Scientist: A phenylalanine sits on a strand of our target, a Photorhabdus DUF2591 domain-containing protein, with tyrosines and aspartates nearby.

The target: MSDNKRHVHADSMLEYAIDASKTDEPWLLWECENKKGEGFSTLMYHPSWFEGVIYRRKPEMITVGTVSFPKPVDHKLDYGVDYFYPNLHSRDGDGYGQSFWAGDELDCLLLKIGFIHLTAEAAEQHRYALIKINNGEF

The starting binder, a 91-residue minibinder: HDDDDDEEERRALLIQLIQVAFRLGTKITALADKANEAREIEQAIAESGGSGDSEELREELAEVQARIAVITKKIQELIDELEAAIEELAQ

Predicted structure:
Amino acid sequence: MSDNKRHVHADSMLEYAIDASKTDEPWLLWECENKKGEGFSTLMYHPSWFEGVIYRRKPEMITVGTVSFPKPVDHKLDYGVDYFYPNLHSRDGDGYGQSFWAGDELDCLLLKIGFIHLTAEAAEQHRYALIKINNGEF
Amino acid sequence: HDDDDDEEERRALLIQLIQVAFRLGTKITALADKANEAREIEQAIAESGGSGDSEELREELAEVQARIAVITKKIQELIDELEAAIEELAQ
Repeated sequence: MSDNKRHVHADSMLEYAIDASKTDEPWLLWECENKKGEGFSTLMYHPSWFEGVIYRRKPEMITVGTVSFPKPVDHKLDYGVDYFYPNLHSRDGDGYGQSFWAGDELDCLLLKIGFIHLTAEAAEQHRYALIKINNGEF
Repeated sequence: HDDDDDEEERRALLIQLIQVAFRLGTKITALADKANEAREIEQAIAESGGSGDSEELREELAEVQARIAVITKKIQELIDELEAAIEELAQ
């Protein structure tokens, strides 16, 4: 039985403190959901870290003109870790492909060209951005 | 549900099957490459005659073998996914 009760938001508080050491408005990098299912919105000021509120850091974004997408993974993943990448050939299916890190040439290529994401949502956002950029809409 | 939806569902399942098979192929190649890497390290250990360099090589071999185990497990998951897709297509 554990005798140590960490604050439910302890990991986020630590990450936020690091952000606060780098910017005067660290709350702009974060979002919260006041009630489960209500949706996330950007924080307006330093969070009070209420136990019933969900806090998360907004994904780091890369912007090209008016187009933005989540920053791709920039390091080799652990072997067996699932990842997602933009699927530019998808017409009617998901906007992403899925694989896992085995260190093969394709994994390394996707890493090198900045295509690896840890969530399907990030890969789909990247796909939309690439299509716009490729069509000159940026 | 009409004829266009049934044909599109079958097409989507076939595409899924091909994508799973492609992923399986690329990862089998990765496994083969790791097996070759392990073989090369084993040869280097044998050639070192048990010198201090062999301790570093044995550690490297253990890491490659652990990666082989992880890749093998993930490949089995892909095989299971492939079998499920084939069974669904056969209905």

Colleague: That is the target's Phe100. Every structure here is computed, and every change in binding is a prediction, not a measurement.

Scientist: The starting binder is our incumbent, the best so far, on which substitutions are made. Should Phe22Ile with Arg67Glu and Leu78Ile be avoided?

Colleague: Yes, predicted binding drops sharply. Arg67, on the binder's second helix, lay against the target's Tyr79, while Phe22 and Leu78 grazed its Leu106 and Phe100. No reliable pose emerges, and blame cannot be divided.

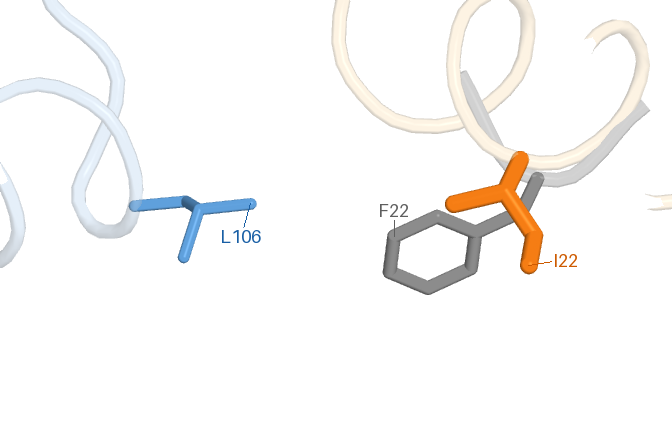
Phe22Ile near the target's Leu106, overlaid on the earlier pose, with the old side chain gray, the new orange and target residues blue. Here and below, any dashes link polar atoms that lie close in one sampled model; some don't hold up in repeat predictions, and the text doesn't count them.

Scientist: What would you expect from Lys34Arg, Val70Lys and Lys74Asn?

Colleague: Expect much weaker binding, with no dependable pose. Lys34 hydrogen-bonded to the target's Tyr79, which Val70 brushed, and Lys74 formed a salt bridge with its Asp82. Neutral asparagine cannot replace that bridge, which may contribute.

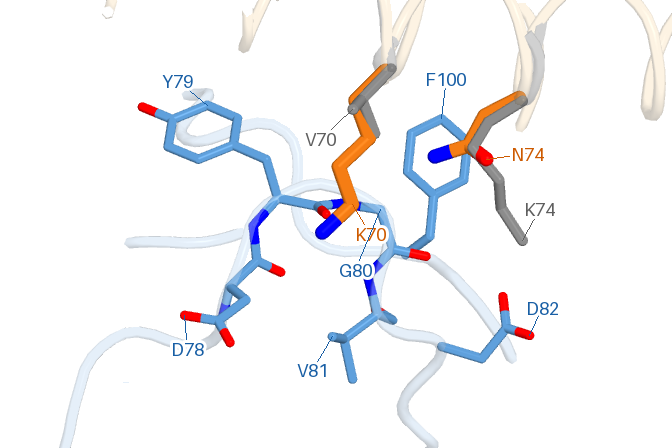
Lys74Asn and Val70Lys on the earlier pose, near the target's Tyr79, Asp82 and Phe100.

Scientist: Does Arg23Lys raise, lower or preserve binding?

Colleague: It lowers predicted binding and leaves the pose uncertain. Arg23, on the first helix, only skimmed the target's Gln98, and the charge is unchanged, so the contacts don't explain this.

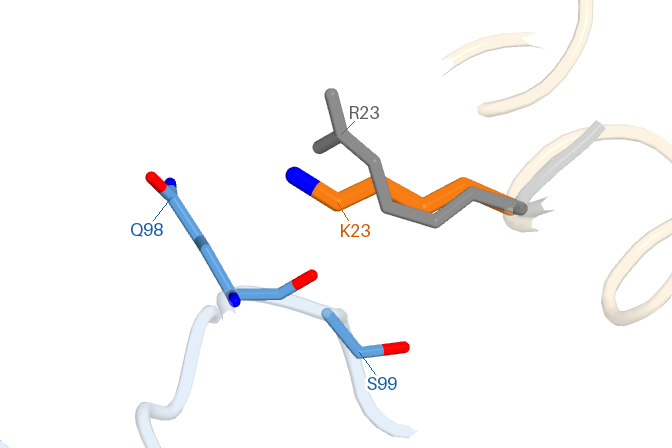
Arg23Lys on the earlier pose, beside the target's Gln98 and Ser99.

Scientist: With Glu8Lys, Arg23Gln and Lys27Val, is binding tighter or looser?

Colleague: Looser, by prediction, with no settled pose. Glu8 had no stable contact and Arg23 hardly any, but Lys27 bridged the target's Asp104 and Asp107 and hydrogen-bonded to its Ser99 and Phe100 backbone. Valine's side chain can do neither, making it a plausible suspect.

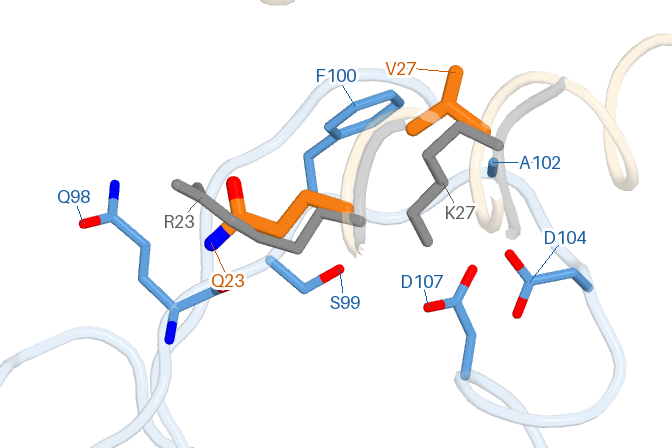
Lys27Val and Arg23Gln on the earlier pose, near the target's Gln98, Phe100, Asp104 and Asp107.

Scientist: Does the Val70Tyr design lose affinity?

Colleague: Yes, predicted affinity falls steeply. Val70 lightly touched the target's Tyr79 and Gly80. Perhaps a large ring cannot fit there, though no trustworthy pose confirms it.

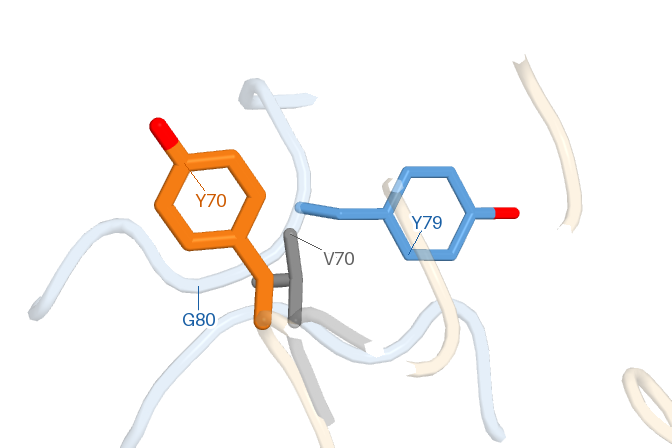
Val70Tyr beside the target's Tyr79 and Gly80.

Scientist: Should Ile71Pro be avoided?

Colleague: Yes, modelled binding plunges, and the placement becomes uncertain. Ile71 rested on the target's Tyr79 and Ala102. Proline lacks the backbone hydrogen a helix needs, so it probably distorts the second helix.

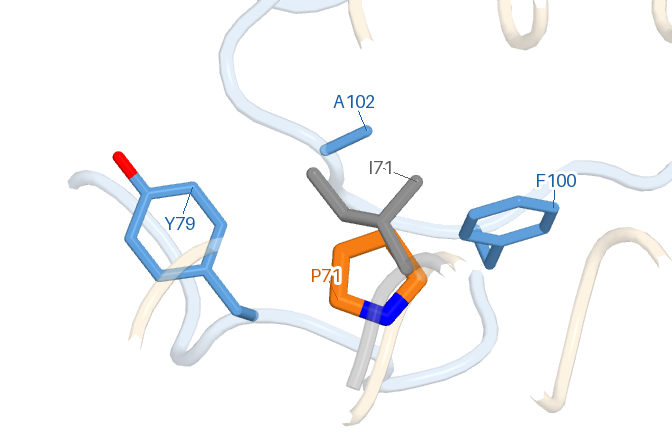
Ile71Pro near the target's Tyr79, Phe100 and Ala102.

Scientist: What would you expect from Phe22Thr, Lys74Arg and Ile75Leu?

Colleague: Expect roughly unchanged binding, in a shifted pose. Arg74 keeps lysine's contacts with the target's Asp82 and Phe100, and hydrogen-bonds to its Gly80 backbone. Thr22 loses a faint contact, and Leu75 grazes that Phe100 as isoleucine did. The incumbent stays.

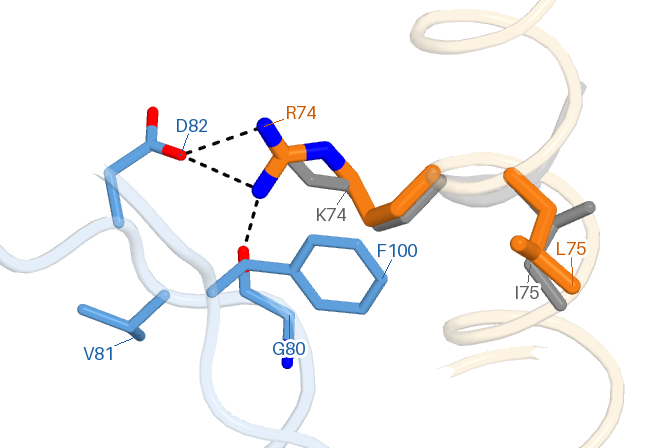
Lys74Arg and Ile75Leu near the target's Gly80, Asp82 and Phe100.

Scientist: Do Arg67Lys, Val70Leu and Lys74Arg raise, lower or preserve binding?

Colleague: They lower it, in the prediction. Arg74 makes the same contacts as in the previous design, Lys67 still leans on the target's Tyr79, and Leu70 brushes that ring but no longer its Gly80. Such small differences offer no clear explanation.

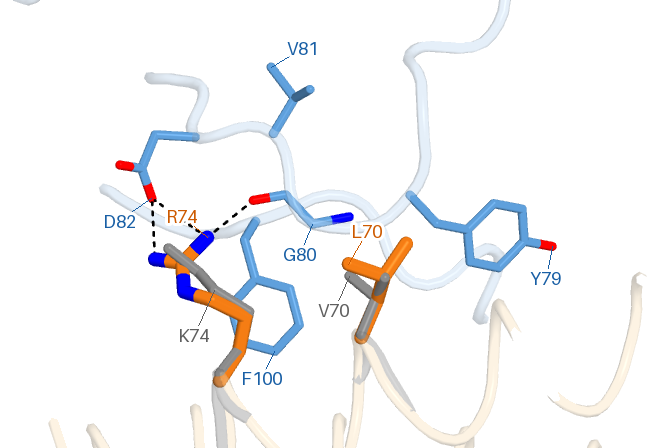
Lys74Arg and Val70Leu near the target's Tyr79, Gly80 and Asp82.

Scientist: Is binding tighter or looser with Thr26Lys, Lys34Arg and Ile71His?

Colleague: Tighter, by prediction, so this becomes the incumbent. Histidine offers both a flat ring and polar nitrogens: His71 lies against the target's Tyr79 and Phe100 and hydrogen-bonds to that tyrosine, a bond position 34 gives up. Lys26 skims the target's Asp104 and Glu105. The pose shifts, and the binder's Gln19 and Arg23 gain hydrogen bonds to the target's Asn87 and Tyr85, so the credit cannot be assigned to one substitution.

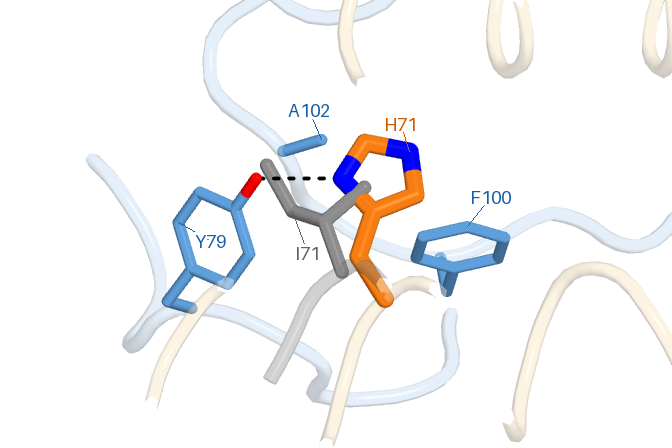
Ile71His near the target's Tyr79, Phe100 and Ala102.

Scientist: Does Arg23Val lose affinity?

Colleague: No, it gains predicted affinity and is carried forward. Arg23's hydrogen bonds to the target's Tyr85 and Gln98 backbone give way to valine packing on its Ser99. The binder's Gln19 loses its new bond, but its Lys26, Lys27 and Lys74 gain contacts with the target's Leu106, Ser99 and Gly80, respectively. A compact side chain may let the helices seat better.

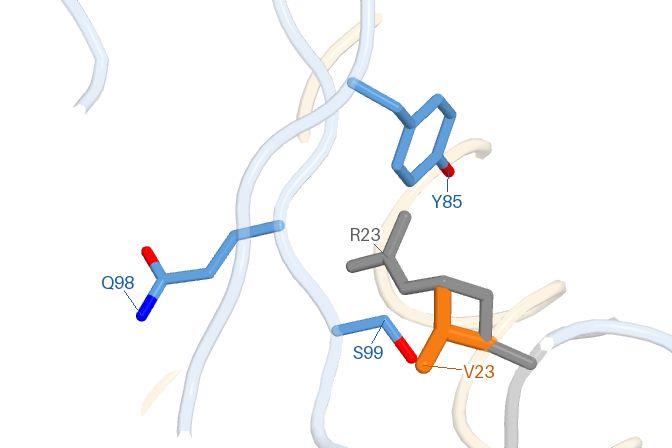
Arg23Val near the target's Tyr85, Gln98 and Ser99.

Scientist: Should Phe22Val with Ala30Leu and Leu78Phe be avoided?

Colleague: Yes, predicted binding drops. Leu30 and Phe78 touch more of the target, adding its Ala102, Gln98 and Ser99. But Val22 gives up the target's Leu106, and Lys27 loses its bond to that serine, which may outweigh the extra packing.

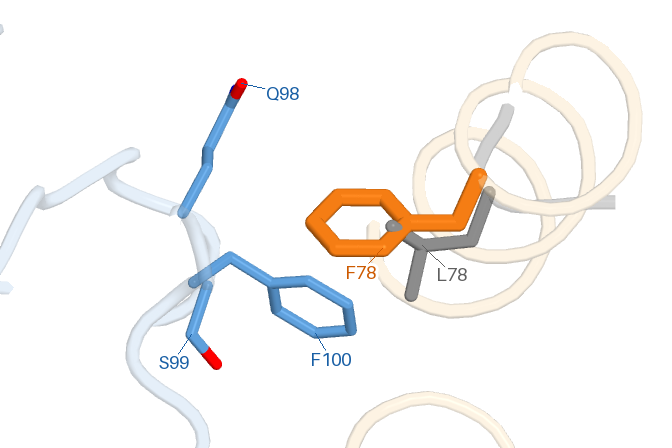
Leu78Phe near the target's Gln98, Ser99 and Phe100.

Scientist: What would you expect from Glu8Ala, Ile15Glu and Arg67Asn?

Colleague: Expect stronger binding, making this the incumbent. Ile15 only grazed a target loop, whereas Glu15 hydrogen-bonds to its Ser90 and the backbone of Arg91, Asp92 and Gly93. Carboxylates suit backbone amides, which may offset the like charge of that aspartate. Ala8 gives up a salt bridge to the target's Arg91, the binder's Arg11 gains one to its Asp92, and Asn67 stays on its Tyr79. Glu15 looks influential but is not tested alone.

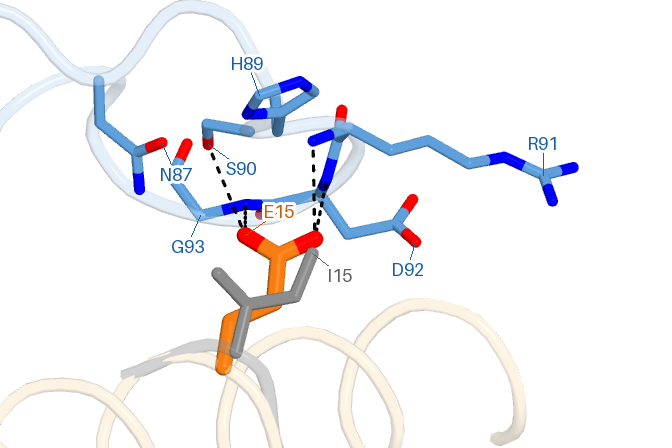
Ile15Glu beside the target's loop from Ser90 to Gly93.

Scientist: Do Lys27Ala, Ser48Ala and Val64Thr raise, lower or preserve binding?

Colleague: They lower predicted binding greatly. Positions 48 and 64 make no lasting target contact, so suspicion falls on Ala27. It still touches the target's Phe100 but loses that backbone bond and the salt bridges to its Asp104 and Asp107. The binder's Lys26 takes over the backbone bond, while its Glu15 and Gln19 each lose a hydrogen bond.

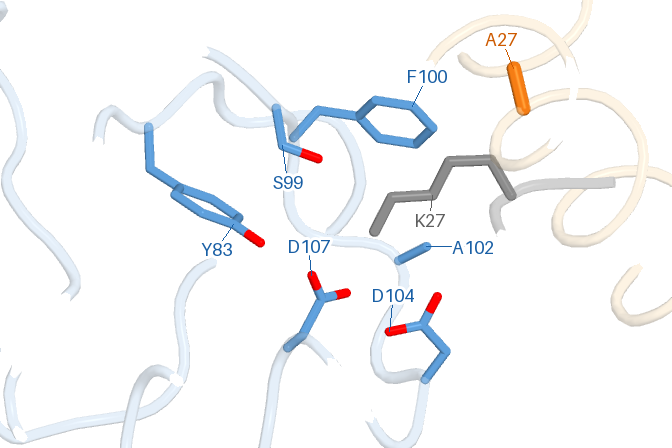
Lys27Ala near the target's Phe100, Asp104 and Asp107.

Scientist: Tighter or looser with Val23Tyr, Asn67Leu and His71Val?

Colleague: Far looser, by prediction. Tyr23 adds packing on the target's Tyr85 and Leu106, and Leu67 stays on its Tyr79. Val71 reaches only the target's Ala102, giving up histidine's hydrogen bond and both aromatic partners, a likely cost.

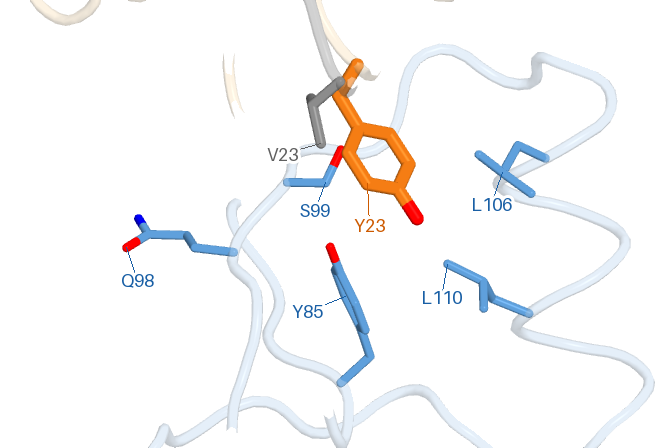
Val23Tyr near the target's Tyr85, Ser99 and Leu106.

Scientist: Does the design with Lys27Arg, Arg34His and Leu78Phe lose affinity?

Colleague: Yes, much predicted affinity is lost. The binder adopts a different pose in which none of these positions holds the target, abandoning their contacts with its Tyr79, Phe100, Asp104 and Asp107. Keeping the charge at 27 is not enough in this combination.

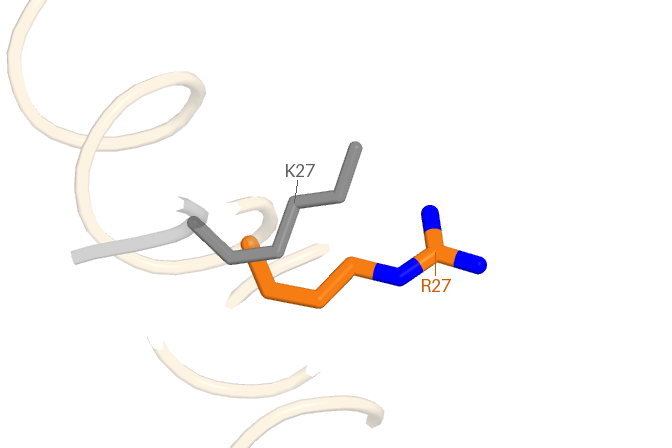
Lys27Arg, with the old binder laid onto the new pose and no target residue close enough to draw.

Scientist: Should Val23Tyr with His71Lys and Lys74Tyr be avoided?

Colleague: Yes, computed binding falls heavily, with no credible pose. The design replaces the valine on the target's Ser99, the ring against its Tyr79 and Phe100, and the charge paired with its Asp82. Any of these could matter.

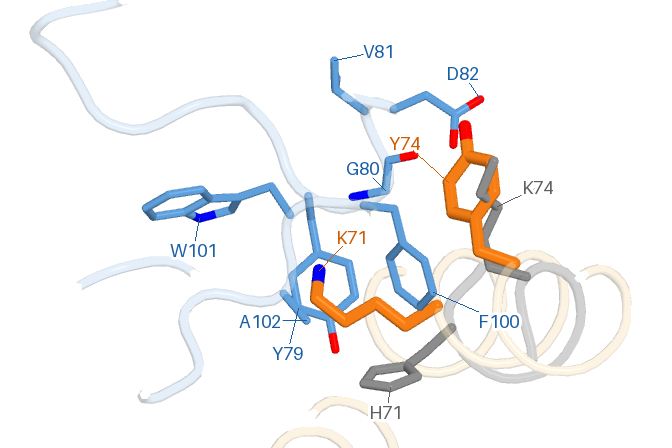
Lys74Tyr and His71Lys on the earlier pose, near the target's Tyr79, Asp82 and Phe100.

Scientist: What would you expect from Glu15Tyr, Phe22Tyr and Lys74Glu?

Colleague: Expect far weaker binding and an unresolved pose. Tyr15 lacks the carboxylate that held the target's loop, Tyr22 adds a hydroxyl to the ring that met its Leu106, and Glu74 would probably repel its Asp82.

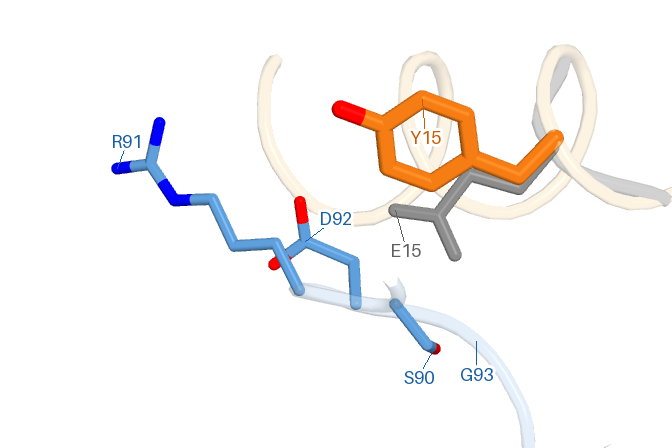
Glu15Tyr on the earlier pose, beside the target's Ser90 to Gly93.

Scientist: Do Glu15Ala, Gln19Val and Lys27Arg raise, lower or preserve binding?

Colleague: They lower predicted binding drastically, leaving no convincing pose. The side chains of Ala15 and Val19 cannot recreate hydrogen bonds to the target's loop, Tyr85 and Gln98 backbone. Arg27 may also fit poorly where lysine sat, but it is never tried alone.

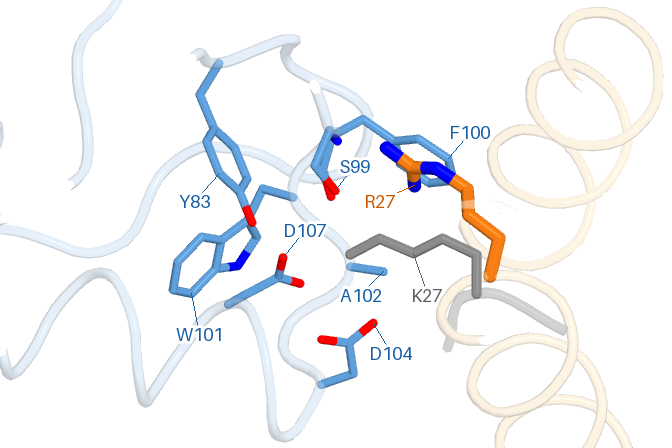
Lys27Arg on the earlier pose, near the target's Phe100, Asp104 and Asp107.

Scientist: Which design is best overall?

Colleague: The one carrying Glu8Ala, Ile15Glu, Arg23Val, Thr26Lys, Lys34Arg, Arg67Asn and Ile71His. Its interface is confidently modelled, and its predicted binding far exceeds the starting binder's.

Its sequence: HDDDDDEAERRALLEQLIQVAFVLGKKITALADRANEAREIEQAIAESGGSGDSEELREELAEVQANIAVHTKKIQELIDELEAAIEELAQ

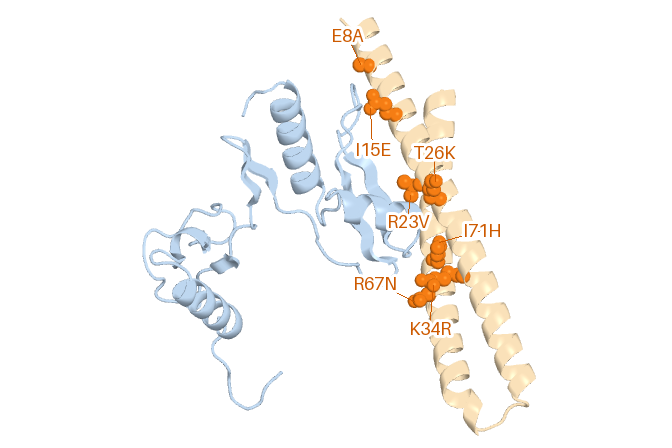
The final complex, target pale blue and binder pale orange, with side chains that differ from the start as orange spheres.

Scientist: So what does this target want from a binder?

Colleague: On the first helix, the predictions favor Lys27 against the target's Asp104, Asp107 and Phe100 backbone, Glu15 and Arg11 at its Ser90 to Gly93 loop, and polar Gln19 at its Tyr85. They favor compact Val23 over its Ser99, with Phe22 and Lys26 on its Leu106. On the second helix, they favor His71 against the target's Tyr79 and Phe100, and lysine or perhaps arginine at 74 for its Asp82.

They disfavor tyrosine at binder position 70, proline at 71, and designs that replace Lys27 or remove the positive charge at 74. Most substitutions come in groups, so individual roles remain inferences, but extra packing does not appear to repay lost hydrogen bonds and salt bridges at 27 and 71.